The target is a DUF4183 domain-containing protein from Bacillaceae, possibly a single domain of it.

Target sequence: MERKKHDITKESRPRLMLPEIGRVEKWFKLSQKVNVTQFCTQSDGKKRVYNNKDAVIDHSTSMILDPCYVSYINLFVNGVLQPATLYEVKRGVLILKSADVPAKHVPLILQFIKIEP

Starting antibody Fv, with heavy (HC) and light (LC) chains each numbered sequentially: VH: QLQLQESGPGLVKPSETLTLTCTVSGGSVSSGDDAWVWIRQPPGKGLEWIGHIAALESTNYNPSLKSRVTVSVDTSKNQFSLKLNSVAATDTALYYCARERSSKKRKDYLIWGQGTLVTVSS VL: QSALTQPASVSGSPGQSITISCTGTSSNIGSFFPVSWYQQHPGKAPELMIYKDSERPSGVSDRFSGSKSGNTASLTISGLQAEDEADYYCSSYTNNDRLVFGGGTKLTVL

All structures and binding changes described here are computed predictions, not experimental observations.

## HC S103W + LC Y93E

If this variant were built, would it bind the target better than the starting design?

Result: Probably not; the two are predicted to be even. LC Tyr93 packs against and hydrogen-bonds to target Arg91, whereas glutamate forms a salt bridge with it and a hydrogen bond with target Tyr69. HC Trp103 rests on target Cys68, which serine only grazed. Packing lost by LC Phe32 and LC Asp97 may offset these gains. The starting sequence remains the working design.

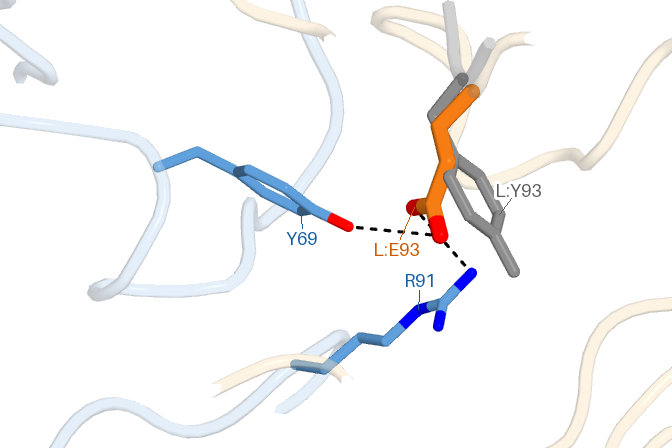
LC Y93E is shown with the old side chain gray, the new one orange, and target Tyr69 and Arg91 blue. Each close-up shows one of several predicted models, with close polar atoms joined by dashes; the discussion ignores those that don't recur across predictions.

## HC R106G + LC F33Y

What do these mutations do to the strength of the complex?

Result: They are predicted to strengthen it. LC Tyr33 keeps phenylalanine's contacts with target Leu65 and Tyr69, and also meets target Asp66, hydrogen-bonding to its backbone. HC Asp108 replaces HC Glu100 as a hydrogen-bond partner of target Tyr69. HC position 106 has no lasting contact before or after, so the added hydroxyl is a plausible cause, though it is not tested alone. Both mutations enter the working design.

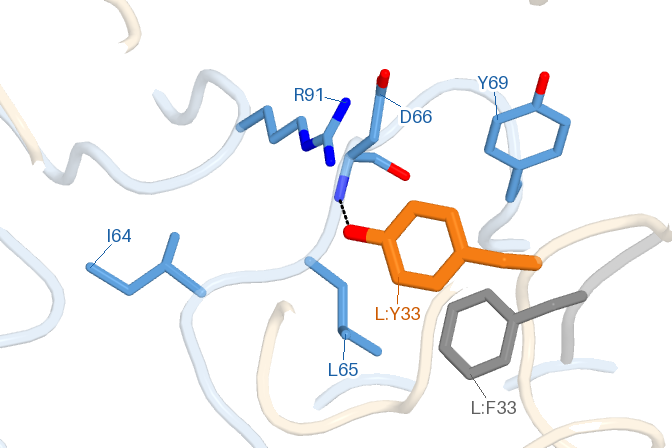
LC F33Y is shown with target Leu65, Asp66 and Tyr69.

## HC S58D + LC D97S

Is the effect of this pair on affinity enhancing, neutral or detrimental?

Result: Detrimental, by prediction. HC Asp58 hydrogen-bonds to target Asn52, which serine hardly reached. LC Ser97 still touches target Met63 but lacks aspartate's salt bridge to target Arg91. Losing that charge pair may cost more than the new bond returns. Neither mutation is kept.

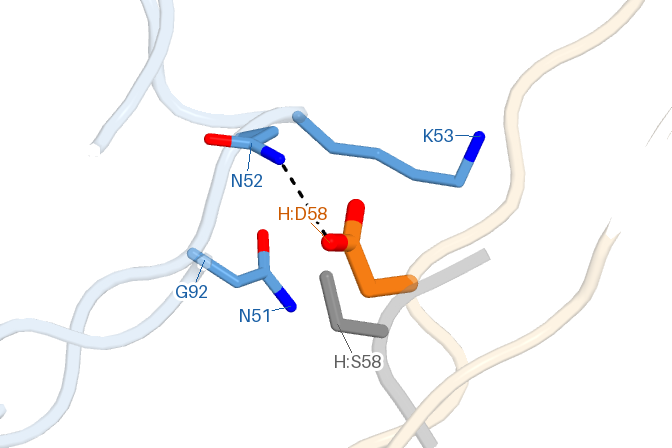
HC S58D is shown with target Asn51, Asn52 and Gly92.

## HC S58N + HC S102E

Would this variant bind better or worse than the working design?

Result: It is expected to bind better. In CDR-H2, HC Asn58 turns glancing contacts into packing against target Asn51, Asn52 and Gly92, and hydrogen-bonds to the backbones of the latter two. An amide can both donate and accept hydrogen bonds, which may suit this exposed backbone. HC Glu102 gives up serine's hydrogen bond to target Asp66 and brings a like charge near it, but lies against target Arg91. Both mutations are carried forward and share the credit.

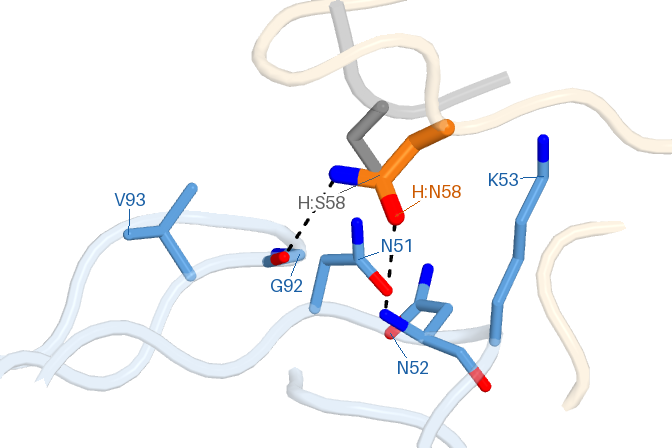
HC S58N is shown with target Asn51, Asn52 and Gly92.

## LC P34F + LC D97W

Assuming this variant were made, would it outdo the working design at binding?

Result: Probably not; it is predicted to fall far short. LC Pro34 sits against target Tyr69, while LC Asp97 touches target Met63 and pairs with target Arg91. The variant cannot be placed reliably, so its contacts are unknown. Two bulky rings may crowd the interface, and tryptophan cannot supply the salt bridge. Both mutations are dropped.

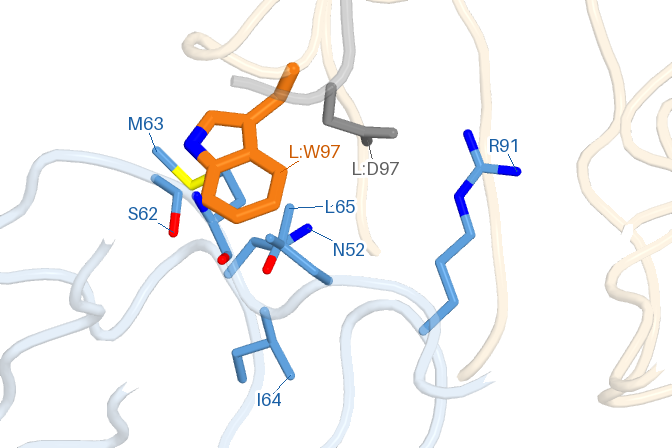
LC D97W is laid onto the earlier design's pose, near target Met63 and Arg91.

## HC N58T + HC D108K

How does this pair affect the strength of the complex?

Result: It greatly weakens the modelled complex. HC Thr58 only brushes target Asn52 and Gly92, losing asparagine's bonds to their backbones. HC Lys108 still contacts target Tyr69, now bonding through its own backbone, but puts a positive charge near target Arg91. Lost bonds and repulsion could both contribute. The working design stands.

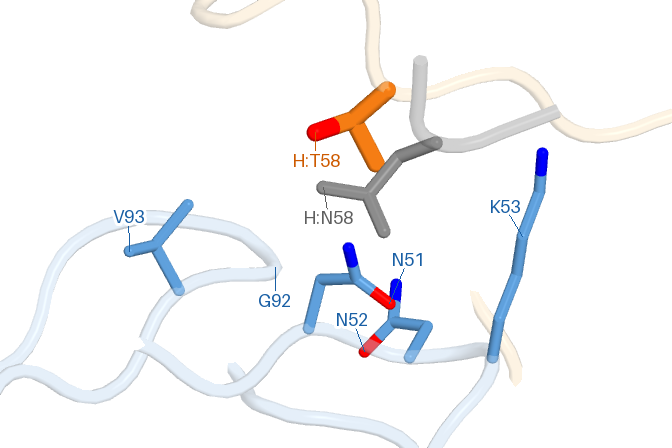
HC N58T is shown with target Asn52, Gly92 and Val93.

## HC N58S + LC N95R

Should the effect of these mutations on affinity be classed as enhancing, neutral or detrimental?

Result: Strongly detrimental, as computed. Back to serine, HC position 58 loses its hold on target Asn52 and Gly92. In CDR-L3, LC Asn95 nestles against target Ser62 and Leu65 and shares a backbone-to-backbone hydrogen bond with target Met63. Arginine merely skims this loop, perhaps because it is too long to fit. New bonds from LC Ser31 to target Asn35 and Lys114 apparently do not compensate, and the variant is set aside.

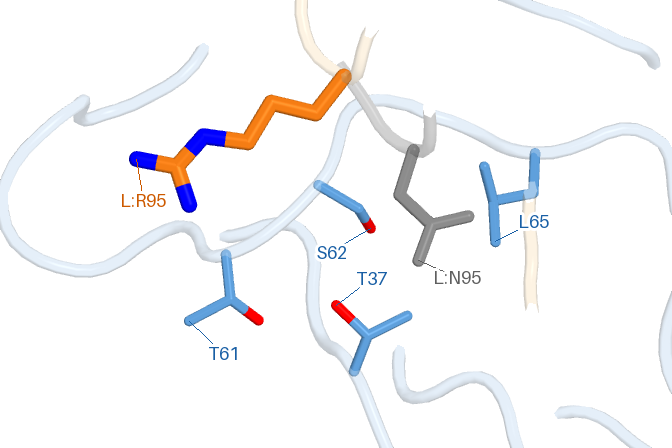
LC N95R is shown with target Thr61, Ser62 and Leu65.

## HC A54Y + HC L56Y + LC P34M

Compared with the working design, would this variant bind the target better or worse?

Result: Better, according to the prediction. Where alanine had no stable contact, HC Tyr54 hydrogen-bonds to target Asn52 and leans on target Arg91. HC Tyr56 retains leucine's contacts with target Asn51 and Val93 and extends to target Val49. LC Met34 touches target Tyr69, as proline did. The larger CDR-H2 side chains plausibly fill unused space, although LC Tyr93 stops packing against target Arg91 and no mutation is isolated. All three join the working design.

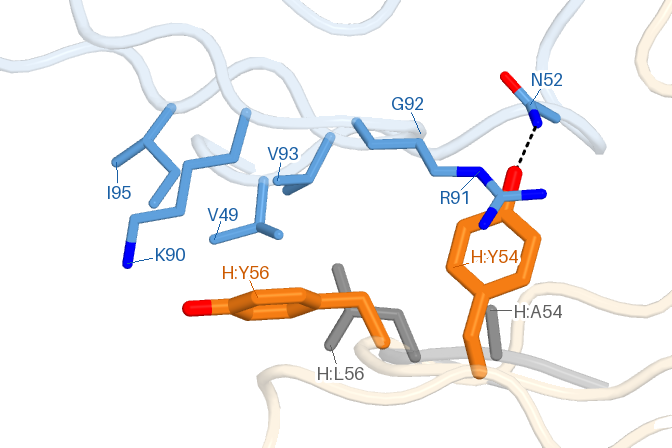
HC A54Y + HC L56Y are shown with target Val49, Asn52, Arg91 and Val93.

## HC A35V + LC N95D

If built, would this variant beat the working design at binding the target?

Result: Probably not; its predicted binding is far weaker. HC Val35 makes fuller contact with target Arg91 than alanine did. LC Asp95 keeps asparagine's contacts with target Ser62 and Met63 but loses target Leu65. Elsewhere, the backbones of HC Tyr56 and HC Glu57 lose their bonds to target Asn51 and Lys53, suggesting that CDR-H2 sits less snugly. Neither mutation is retained.

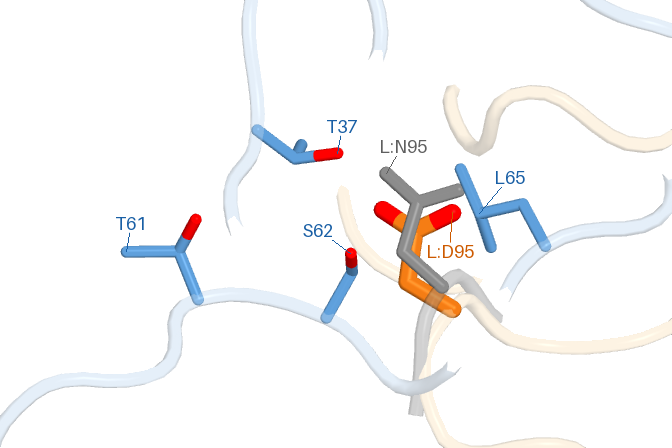
LC N95D is shown with target Ser62 and Leu65.

## HC Y56N + HC D108N

What happens to the strength of the complex with these two asparagines?

Result: It is predicted to drop sharply. HC position 56 loses the ring that covers target Val49 and Val93, and HC position 108 loses the charge on the group that bonds to target Tyr69. Either might matter, but no dependable arrangement emerges to show the new contacts. The working design is unchanged.

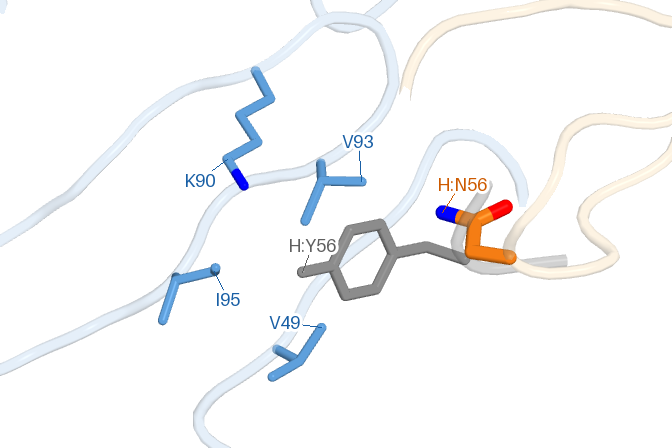
HC Y56N is shown with target Val49 and Val93.

## HC N58Q + LC Y33F

Are these mutations enhancing, neutral or detrimental for affinity?

Result: The predicted effect is severely detrimental. Glutamine carries the amide one carbon farther out than HC Asn58, possibly spoiling its bonds to target Asn52 and Gly92. LC Phe33 has no hydroxyl to offer the backbone of target Asp66. These are inferences from the old contacts, since the variant's placement is uncertain. Both mutations are discarded.

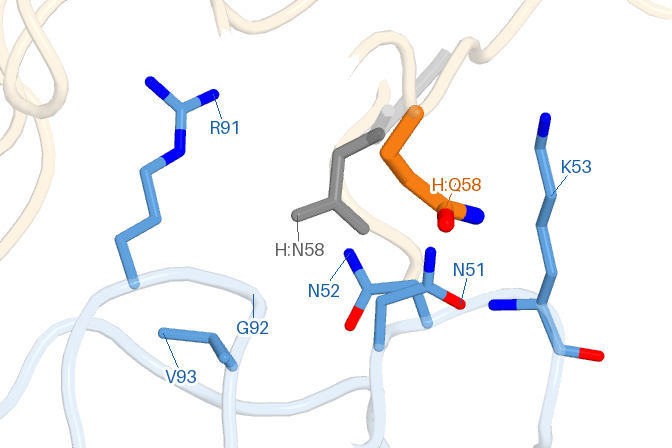
HC N58Q is overlaid on the earlier design's pose, beside target Asn52 and Gly92.

## HC Y54H + LC Y33P

Would this variant hold the target better or worse than the working design?

Result: Much worse, by prediction. Histidine may be too short to span target Asn52 and Arg91 as HC Tyr54 does. Proline removes the LC Tyr33 ring from target Leu65, Asp66 and Tyr69, and could reshape CDR-L1. No trustworthy structure is available to check either idea, and the working design stays.

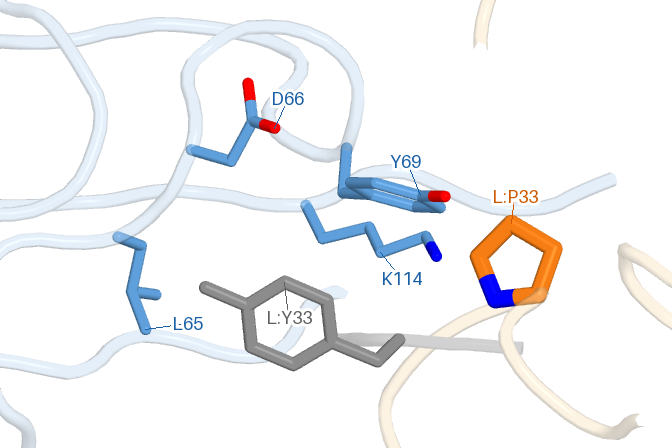
LC Y33P is superimposed on the earlier design's pose, with target Leu65, Asp66 and Tyr69.

## HC Y54G + HC Y56I

Supposing this variant were made, would it bind more tightly than the working design?

Result: Probably not; it is expected to trail far behind. HC Gly54 has no side chain to reach target Asn52 or Arg91. HC Ile56 keeps target Val93 but loses target Val49 and the bond to target Asn51. Neighboring HC Glu57 and HC Asn58 also lose hydrogen bonds, so the tyrosines may help seat the whole loop. Both tyrosines remain in the working design.

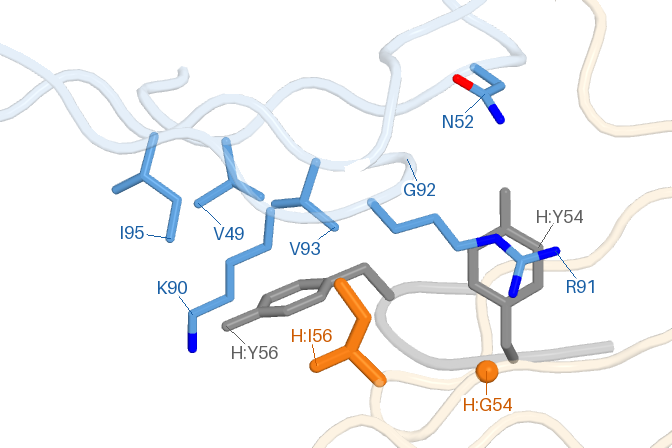
HC Y54G + HC Y56I are shown with target Val49, Asn52, Arg91 and Val93.

## HC H52Q + HC E102D

What does this pair do to the strength of the complex?

Result: It is computed to weaken it. HC position 52 only grazes target Arg91 with either residue. The shorter HC Asp102 loses glutamate's packing against target Asp66 and Arg91 while staying near the former's negative charge. That trade may outweigh a new hydrogen bond from HC Ser103 to target Asp66. The variant is not adopted.

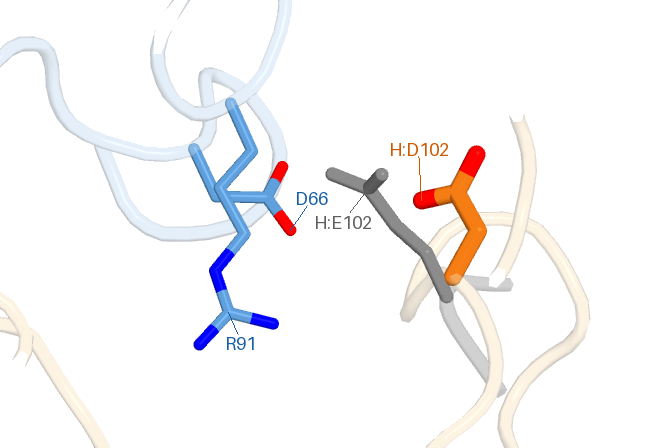
HC E102D is shown with target Asp66 and Arg91.

## HC Y56S + HC D108R + LC N95R

Is this combination's effect on affinity enhancing, neutral or detrimental?

Result: Heavily detrimental, as modelled. Serine removes the HC Tyr56 ring from target Val49 and Val93. Arginines replace HC Asp108, a partner of target Tyr69, and LC Asn95, a partner of target Met63. Lost packing and added positive charge may both hurt, but the variant's position is too uncertain to tell. None of the three is kept.

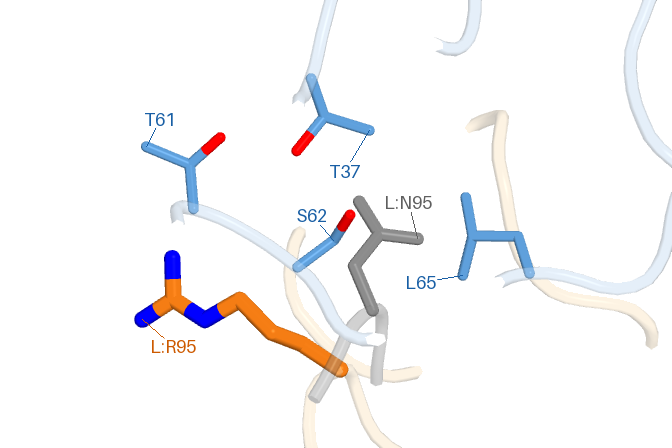
LC N95R is shown with target Thr37, Ser62 and Leu65.

## Which design comes out best?

The best design carries HC A54Y + L56Y + S58N + S102E + R106G and LC F33Y + P34M. It is predicted to bind far better than the start, with a confidently modelled interface.

Its sequence: VH: QLQLQESGPGLVKPSETLTLTCTVSGGSVSSGDDAWVWIRQPPGKGLEWIGHIYAYENTNYNPSLKSRVTVSVDTSKNQFSLKLNSVAATDTALYYCARERESKKGKDYLIWGQGTLVTVSS VL: QSALTQPASVSGSPGQSITISCTGTSSNIGSFYMVSWYQQHPGKAPELMIYKDSERPSGVSDRFSGSKSGNTASLTISGLQAEDEADYYCSSYTNNDRLVFGGGTKLTVL

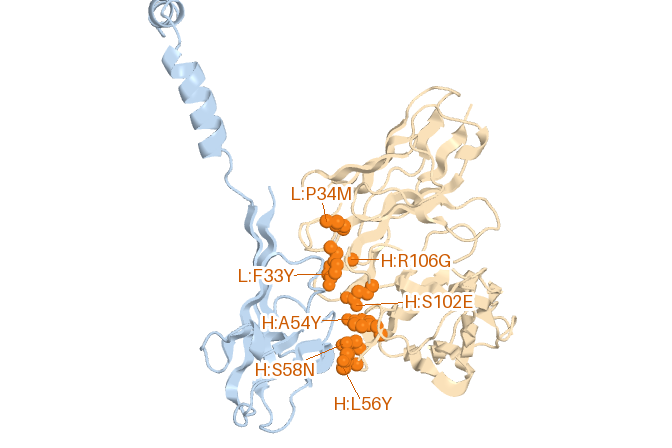
The whole final complex is shown with the target pale blue, the binder pale orange and the side chains that differ from the start as orange spheres.

## What does this target want from a binder?

The predictions favor aromatic packing combined with hydrogen bonds to the target's backbone, though every variant mixes mutations, so single-position preferences are inferred. In CDR-H2, they favor HC Tyr54 across target Asn52 and Arg91, HC Tyr56 over target Val49 and Val93, and the short amide of HC Asn58 between target Asn52 and Gly92.

On the light chain, they favor LC Tyr33 against target Leu65, Asp66 and Tyr69, and a compact, neutral LC Asn95 beside target Ser62 and Met63. LC Met34 adjoins target Tyr69, and LC Phe32, never varied, lies in a broad patch including target Leu65, Val70 and Phe112.

Acidic side chains are favored around target Arg91 and Tyr69: LC Asp97 and HC Glu100 for salt bridges, HC Glu102 for packing and HC Asp108 for a hydrogen bond. The predictions argue against positive charge at HC 108, either charge at LC 95, bulky rings at LC 34 and 97 together, and smaller replacements for HC Tyr54, HC Tyr56 or LC Tyr33.